Q: The target is a DUF4352 domain-containing protein from Microbacteriaceae, possibly just one domain of it: MVEATWGQVADLGNGVQATIADSKRLEVKAETPGETSGPAVALTVELTNKSQGSIDVGSPIVTLTDQAGVLGQPTTSSPFKPFTGSVAPGKSAAAVLVFLVPRSDAGPFKLSVTYAAGQPTALFSGTI

The starting binder is a nanobody: QVQLAESGGGLVQPGGSLRLSCSASGGWDSVYRMGWYRQAPGKQRELVASIYIRVTGITNYADSVKGRFTISRDNVEKRVYLEMNNLKPEDTAVYYCNARSFGEEYWGQGTQVTVSS

Predicted starting complex, target first:
């Protein structure tokens, strides 16, 4: 587990760095059957590969919790964009992770990101 | 849809200073990172400086420009600046503004910086 605040870089080891590049509150309109519309937060996470080999980012595990430990409900509705594929040396990839969260929930929040199964987890803390 | 326009390039003597400006239109509120890259003749484009403009103010600099160049943002004017001090002939290049929005990259047309006696 690598801990960072919202404004810092999480160094995951093996040459991979993660940061929260953007956070926004928005309203989601569900476009996928079984998903819910409502107030949400969108978090842009950028991974930078400073190692000499490609890294696989295609199996992310992410969670968002508020101050009381309540989970935000993940959604694949717009603007959701998953990490895909692999990241070449010196390059970056971004994901936009979207969670339904009541409008009244001021946080602070914790975002847990594991960019691929079996890899180190970044834990970011902050407000949106 | 983000449109980038650079300005501030020119000819300057060694030791001089220039300030580059890059405006972003058509999507500023979704741009989360901006930066400057440069390309000298016969060389590959390289990062000069970048800044995360939304949640963090994290900056990154090429080793060759640390201590001499400063990147900054102005969210009201929707611009990013590169202050270049103590310029050297090896800083001669076309400087390109770059922006990222939702994981996509956008580029300006470039502005020439020439450092010569």
């Amino acid at each position: 587990m690598v801990e960072a605040t919202w404004g810092q870089v999480a160094d995951l080891g093996n040459g991979v760095q993660a940061t929260i590049a953007d956070s926004k509150r928005l309203e989601v309109k569900a476009e996928t059957p079984g998903e819910t519309s409502g107030p949400a937060v969108a978090l842009t996470v950028e991974l930078t590969n400073k190692s000499q080999g490609s890294i696989d980012v295609g199996s992310p595990i992410v969670t968002l919790t508020d101050q009381a430990g309540v989970l935000g409900q993940p959604t694949t509705s717009s603007p959701f964009k998953p990490f895909t594929g692999s990241v070449a040396p010196g390059k970056s990839a971004a994901a936009v992770l979207v969670f339904l969260v009541p409008r009244s929930d001021a946080g602070p929040f914790k975002l847990s990101v594991t960019y691929a199964a079996g890899q180190p987890t970044a834990l970011f803390s902050g407000t949106i | 849809q983000v449109q980038l326009a650079e300005s501030g390039g020119g000819l300057v003597q060694p030791g001089g200073s220039l300030r580059l400006s890059c405006s972003a239109s058509g999507g500023w509120d979704s741009v989360y990172r901006m930066g400057w890259y440069r390309q000298a003749p016969g060389k590959q484009r390289e990062l000069v400086a970048s800044i995360y403009i939304r949640v963090t103010g994290i900056t990154n600099y090429a080793d060759s420009v640390k201590g001499r160049f400063t990147i900054s943002r102005d969210n009201v004017e929707k611009r990013v600046y590169l202050e270049m001090n103590n310029l050297k002939p090896e800083d001669t290049a076309v400087y390109y503004c770059n922006a990222r929005s939702f994981g996509e990259e956008y580029w300006g047309q470039g502005t020439q910086v020439t450092v010569s006696s």

Where does it sit?

A: Every structure and outcome here is an in silico prediction, reflecting a model's view of the interface rather than a measurement. Numbering runs sequentially along each chain, with no antibody scheme.

The nanobody covers several strands and neighbouring loops. Target Glu46 forms salt bridges with binder Arg33 and Arg100, and hydrogen bonds with binder Tyr32 and Tyr52. CDR2 reaches the target loop from Trp6 to Val9, while CDR3 meets target Lys81 and Val96.

Q: What does mutating serine 30 to tryptophan in CDR1 do?

A: The predicted effect is strongly positive, and this variant becomes the current lead. Serine only grazes target Lys24, whereas tryptophan rests against Lys24, Leu26 and Pro79. Its broad ring probably covers nonpolar surface that serine cannot reach. Binder Tyr32 and Val55 also gain contacts with target Ala94 and Gly7, respectively.

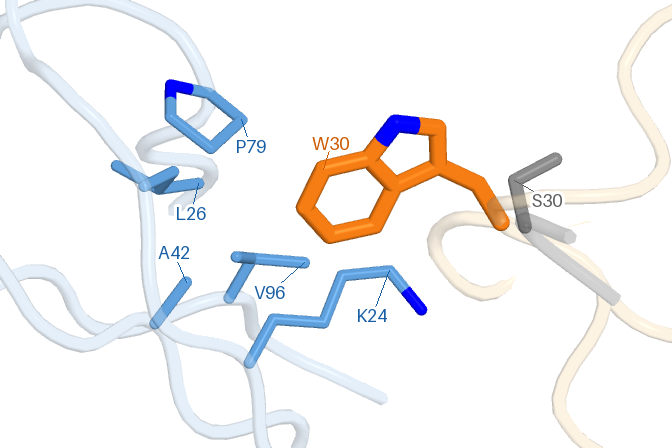
Serine 30 to tryptophan near target Lys24, Leu26 and Pro79, with the old side chain gray, the new one orange and target residues blue. In every panel, a dashed line is a polar contact in that particular model; the discussion ignores those that don't recur across predictions.

Q: What about aspartate 29 to asparagine with tyrosine 32 to isoleucine?

A: The pair is expected to reduce affinity sharply. In the lead's CDR1, Asp29 makes a backbone hydrogen bond to target Lys24, while Tyr32 lies against target Ala21, Thr44 and Ala94 and hydrogen-bonds to Glu46. Isoleucine lacks the hydroxyl for that bond, but the variant cannot be placed reliably, and neither mutation can be singled out.

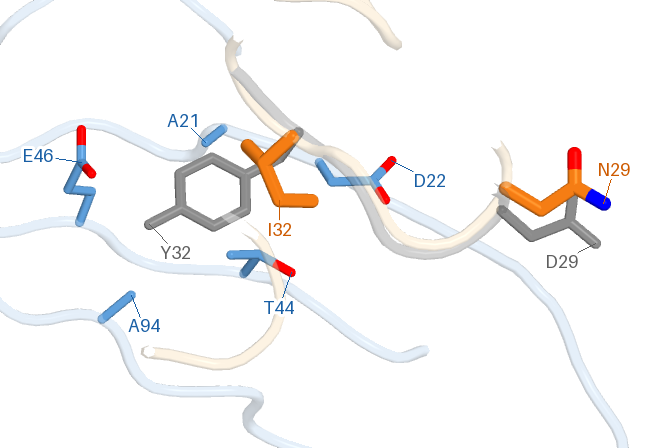
Aspartate 29 to asparagine and tyrosine 32 to isoleucine, overlaid on the earlier pose near target Ala21, Thr44 and Glu46.

Q: And arginine 54 to methionine in CDR2?

A: Its predicted effect is strongly negative. Arg54 leans on target Asp22, though it also sits near the like-charged Lys24. No dependable pose emerges with methionine. Perhaps attraction to the aspartate outweighs repulsion from the lysine.

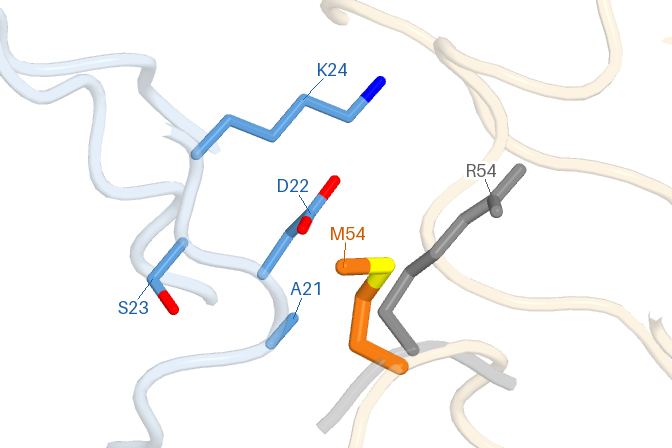
Arginine 54 to methionine beside target Asp22 and Lys24.

Q: How does glutamate 104 to proline in CDR3 fare?

A: It is expected to reduce affinity greatly. In the lead, Glu104 forms a salt bridge with target Lys81. Proline removes the charge and restricts the backbone. Either could matter, since the variant's placement is uncertain.

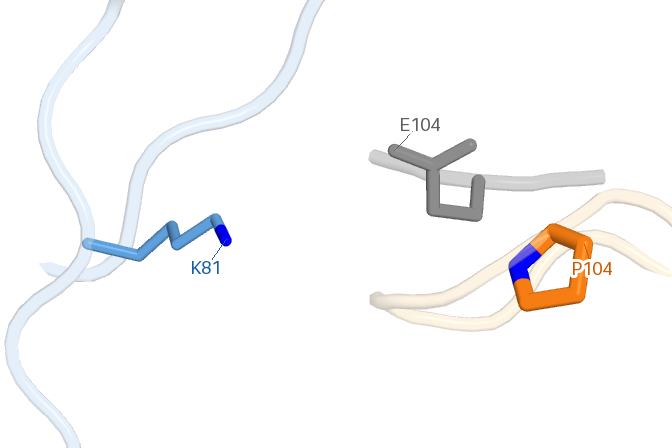
Glutamate 104 to proline beside target Lys81.

Q: What follows from tryptophan 30 to glutamine?

A: A large negative effect is predicted, with no trustworthy pose. Glutamine is polar and flexible, so it probably cannot replace the flat ring lying on target Lys24, Leu26 and Pro79.

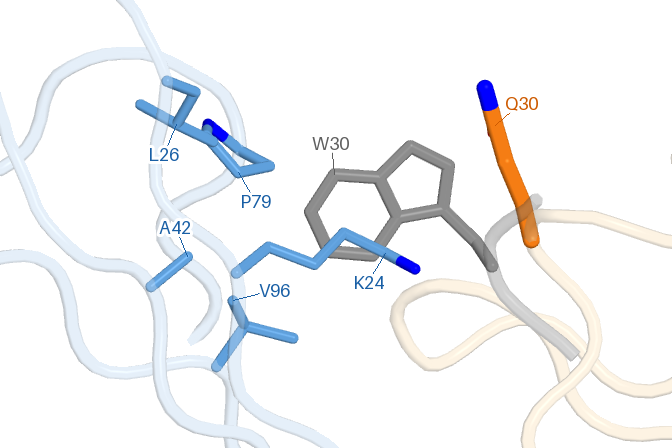
Tryptophan 30 to glutamine near target Lys24, Leu26 and Pro79.

Q: And tyrosine 52 to asparagine in CDR2?

A: This is expected to reduce affinity substantially. Tyr52 spans target Thr19 and Ala21 and hydrogen-bonds to Glu46. Asparagine can form hydrogen bonds but is probably too short to do both jobs. Its own contacts cannot be assigned with confidence.

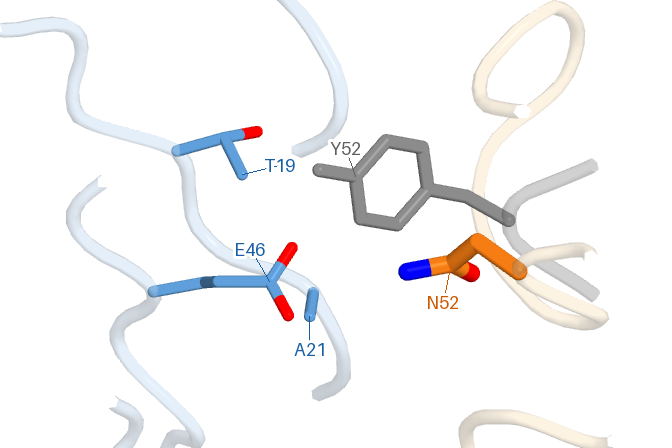
Tyrosine 52 to asparagine near target Thr19, Ala21 and Glu46.

Q: What about tyrosine 52 to isoleucine?

A: The predicted effect is also strongly negative. Isoleucine keeps target Ala21 but loses Thr19 and Glu46. Binder Tyr32 loses its hydrogen bond to that glutamate too, and binder Val55 comes away from target Trp6 and Asp22. Tyrosine's reach and hydroxyl seem to support the surrounding interface.

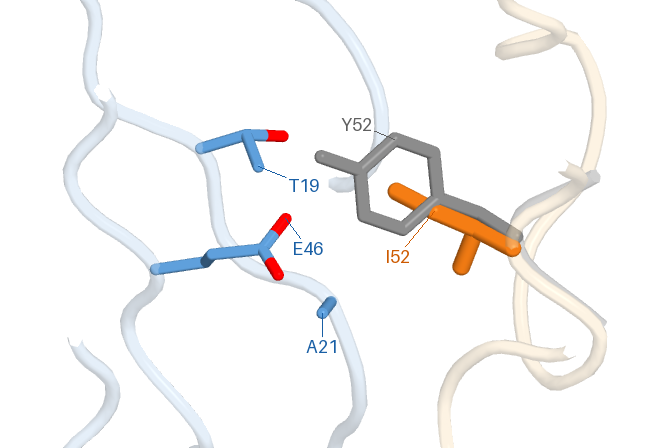
Tyrosine 52 to isoleucine near target Thr19, Ala21 and Glu46.

Q: What does tryptophan 30 to aspartate do?

A: It is expected to reduce affinity markedly. Aspartate holds no stable contact where tryptophan meets target Lys24, Leu26 and Pro79. Binder Val55 also trades target Gly7 for Ser23, and binder Arg54 is no longer near target Lys24. An opposite charge for that lysine apparently cannot replace the ring's packing.

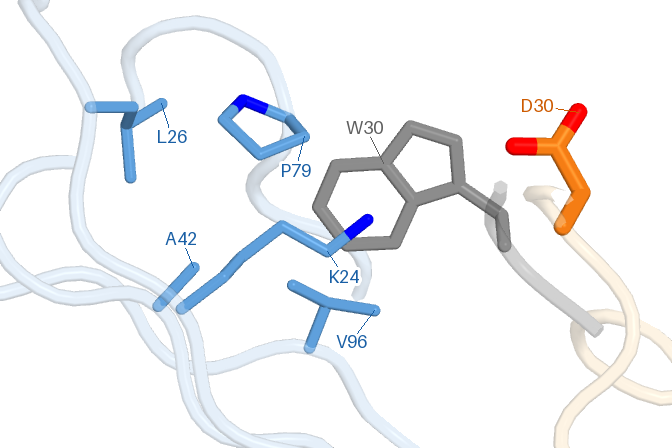
Tryptophan 30 to aspartate near target Lys24, Leu26 and Pro79.

Q: And tryptophan 30 to glutamate together with tyrosine 32 to arginine?

A: The prediction is strongly negative, and the binding pose is unresolved. The binder gives up one ring on target Leu26 and Pro79 and another beside target Glu46. The new charges look complementary to target Lys24 and Glu46, but probably cannot repay the lost packing. Each mutation's share is unknown.

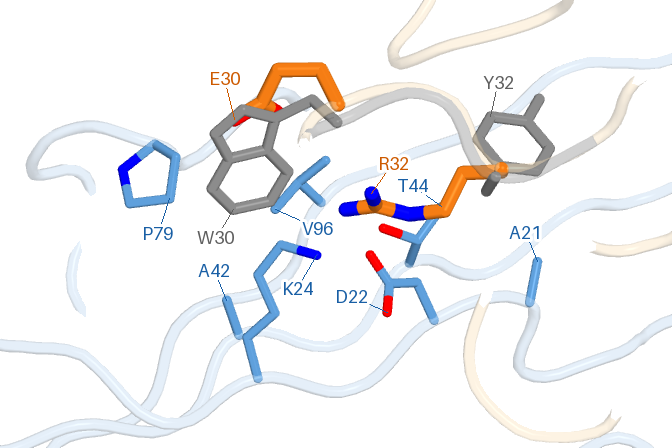
Tryptophan 30 to glutamate and tyrosine 32 to arginine, overlaid on the earlier pose near target Lys24, Thr44 and Pro79.

Q: How about arginine 54 to leucine?

A: Leucine is expected to reduce affinity steeply, and it yields no reliable pose. Like methionine, it offers nonpolar bulk without charge, which suggests that the spot beside target Asp22 prefers arginine's positive tip.

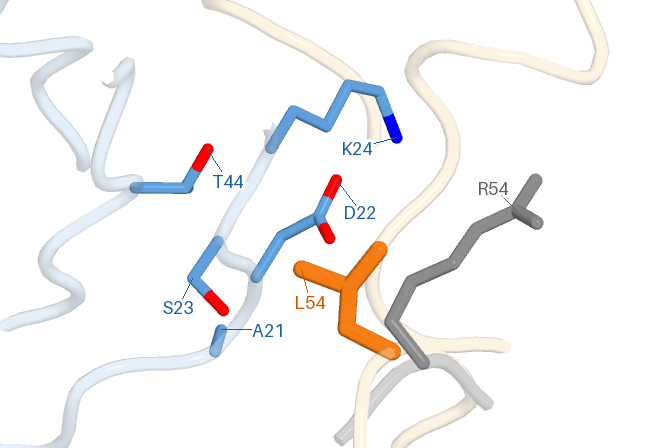
Arginine 54 to leucine, overlaid on the earlier pose near target Asp22 and Lys24.

Q: What happens with phenylalanine 102 to isoleucine plus glutamate 104 to aspartate in CDR3?

A: Their joint predicted effect is strongly negative. Phe102 touches target Pro79, Lys81 and Val96. Isoleucine exchanges Pro79 for target Thr44 and loses a backbone hydrogen bond to Lys81, while the shorter Asp104 loses the salt bridge. Binder Trp30 shifts from target Leu26 to Val96, and binder Arg100 loses its hydrogen bond to target Ser92. Shorter reach may explain the result, but the two mutations cannot be separated.

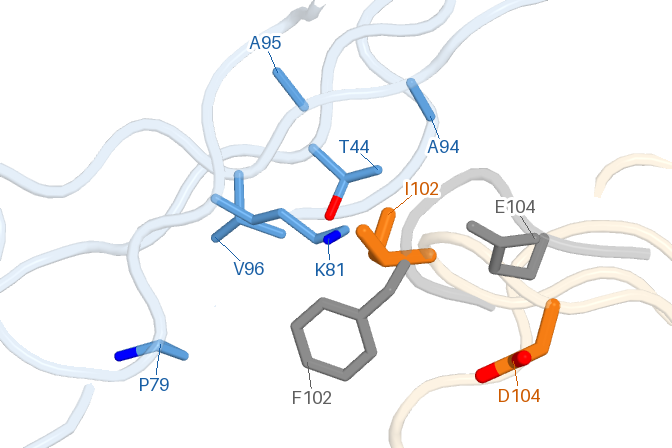
Phenylalanine 102 to isoleucine and glutamate 104 to aspartate near target Pro79, Lys81 and Val96.

Q: And valine 55 to isoleucine in CDR2?

A: This is expected to enhance affinity, and it joins Trp30 in the current lead. Valine touches target Trp6, Gly7 and Asp22. Isoleucine, one carbon larger, keeps these and adds target Ile20 and Ala21. It may fit the spot better than valine, though the added contacts need not be the cause.

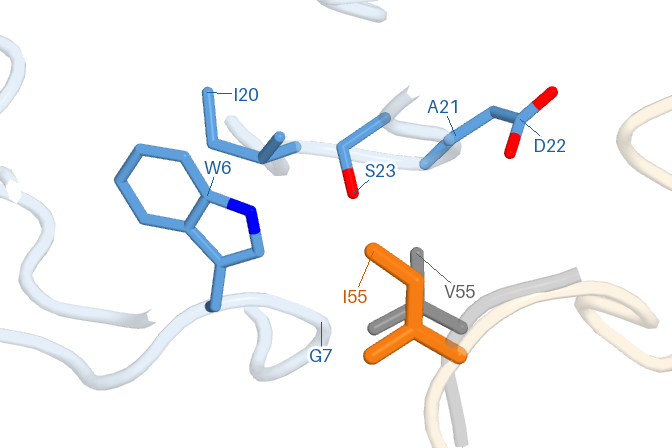
Valine 55 to isoleucine near target Trp6, Ile20 and Ala21.

Q: What does arginine 33 to tyrosine in CDR1 do?

A: A strongly negative effect is predicted. The salt bridge with target Glu46 disappears, and tyrosine finds no lasting partner. Binder Tyr32, Arg100 and Phe102 also lose interactions with target Ala94, Ser92 and Lys81, respectively. The charge pair probably helps seat both CDR1 and CDR3.

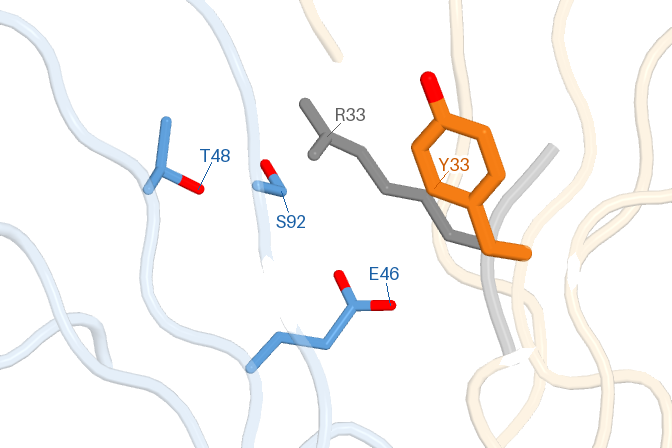
Arginine 33 to tyrosine near target Glu46, Thr48 and Ser92.

Q: How does isoleucine 55 to leucine compare?

A: Predicted affinity is essentially unchanged, so the lead keeps isoleucine. Leucine is equally large, similarly nonpolar and touches the same target residues, so the position of the branch seems unimportant.

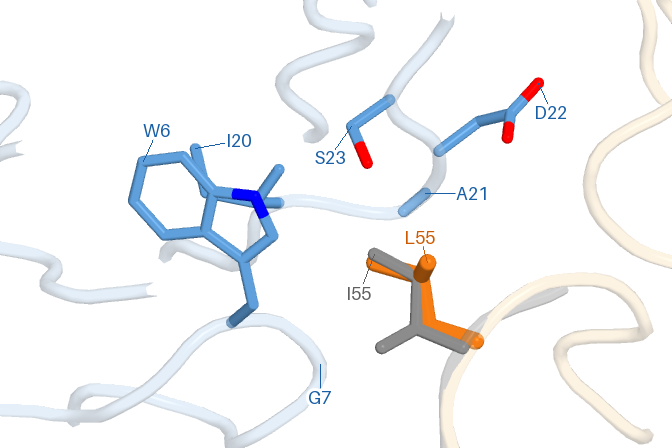
Isoleucine 55 to leucine near target Trp6, Ile20 and Ala21.

Q: And isoleucine 55 to threonine?

A: The predicted effect is about neutral, and isoleucine stays. The smaller, polar threonine retains only target Gly7 and Ala21, and binder Arg100 loses its hydrogen bond to target Ser92. The contacts do not explain why threonine matches isoleucine when valine falls short.

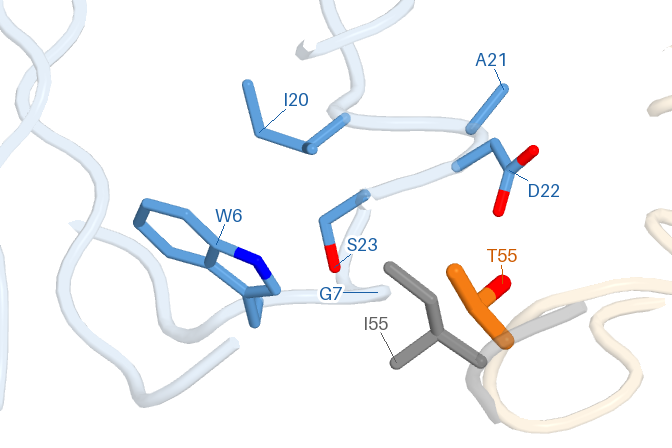
Isoleucine 55 to threonine near target Trp6, Gly7 and Ala21.

Q: What about isoleucine 58 to valine with glycine 103 to aspartate?

A: The predicted effect is positive, and both enter the current lead. In CDR2, Val58 touches target Gln8 just as isoleucine does. In CDR3, glycine merely brushes target Ala94, whereas Asp103 hydrogen-bonds to its backbone. Meanwhile, binder Arg100 and Phe102 lose their hydrogen bonds to target Ser92 and Lys81. The new bond may outweigh those losses, but neither mutation is tested alone.

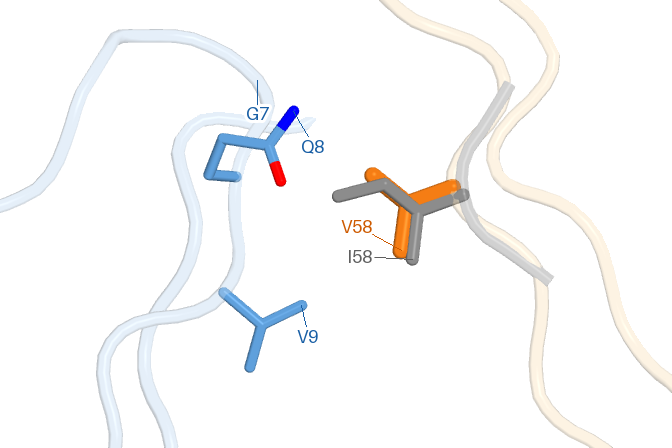
Isoleucine 58 to valine near target Gly7, Gln8 and Val9.

Q: Which design comes out best overall?

A: The one carrying Trp30, Ile55, Val58 and Asp103. Its interface is modelled with confidence, and together these mutations are expected to enhance affinity greatly over the start: QVQLAESGGGLVQPGGSLRLSCSASGGWDWVYRMGWYRQAPGKQRELVASIYIRITGVTNYADSVKGRFTISRDNVEKRVYLEMNNLKPEDTAVYYCNARSFDEEYWGQGTQVTVSS

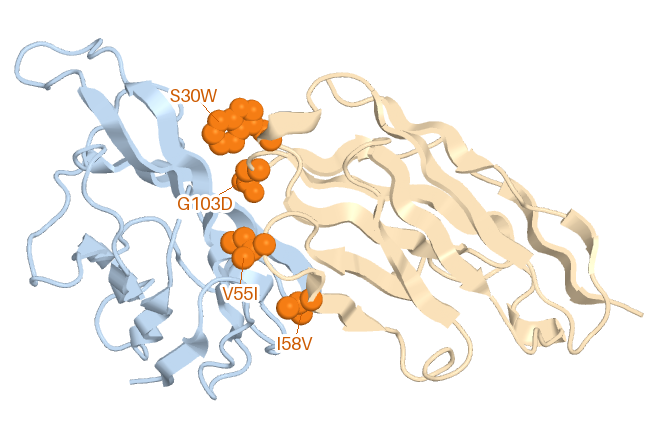
The whole final complex, with the target pale blue, the binder pale orange and side chains that differ from the start as orange spheres.

Q: What does this target want from a binder?

A: The predictions favor surrounding target Glu46 with positive charges and tyrosine hydroxyls, supplied by binder Arg33, Arg100, Tyr32 and Tyr52. Of these, Arg33 and Tyr52 have the support of single mutations. They also favor a large aromatic at binder position 30, over target Lys24, Leu26 and Pro79, and arginine at 54, beside target Asp22.

Binder position 55 accepts isoleucine, leucine or threonine. In CDR3, the predictions support keeping Phe102 and Glu104, and they favor Asp103 in combination with Val58 in CDR2. They argue against swapping the interface aromatics for smaller or charged side chains, removing the charge at binder position 33 or 54, or putting proline at 104.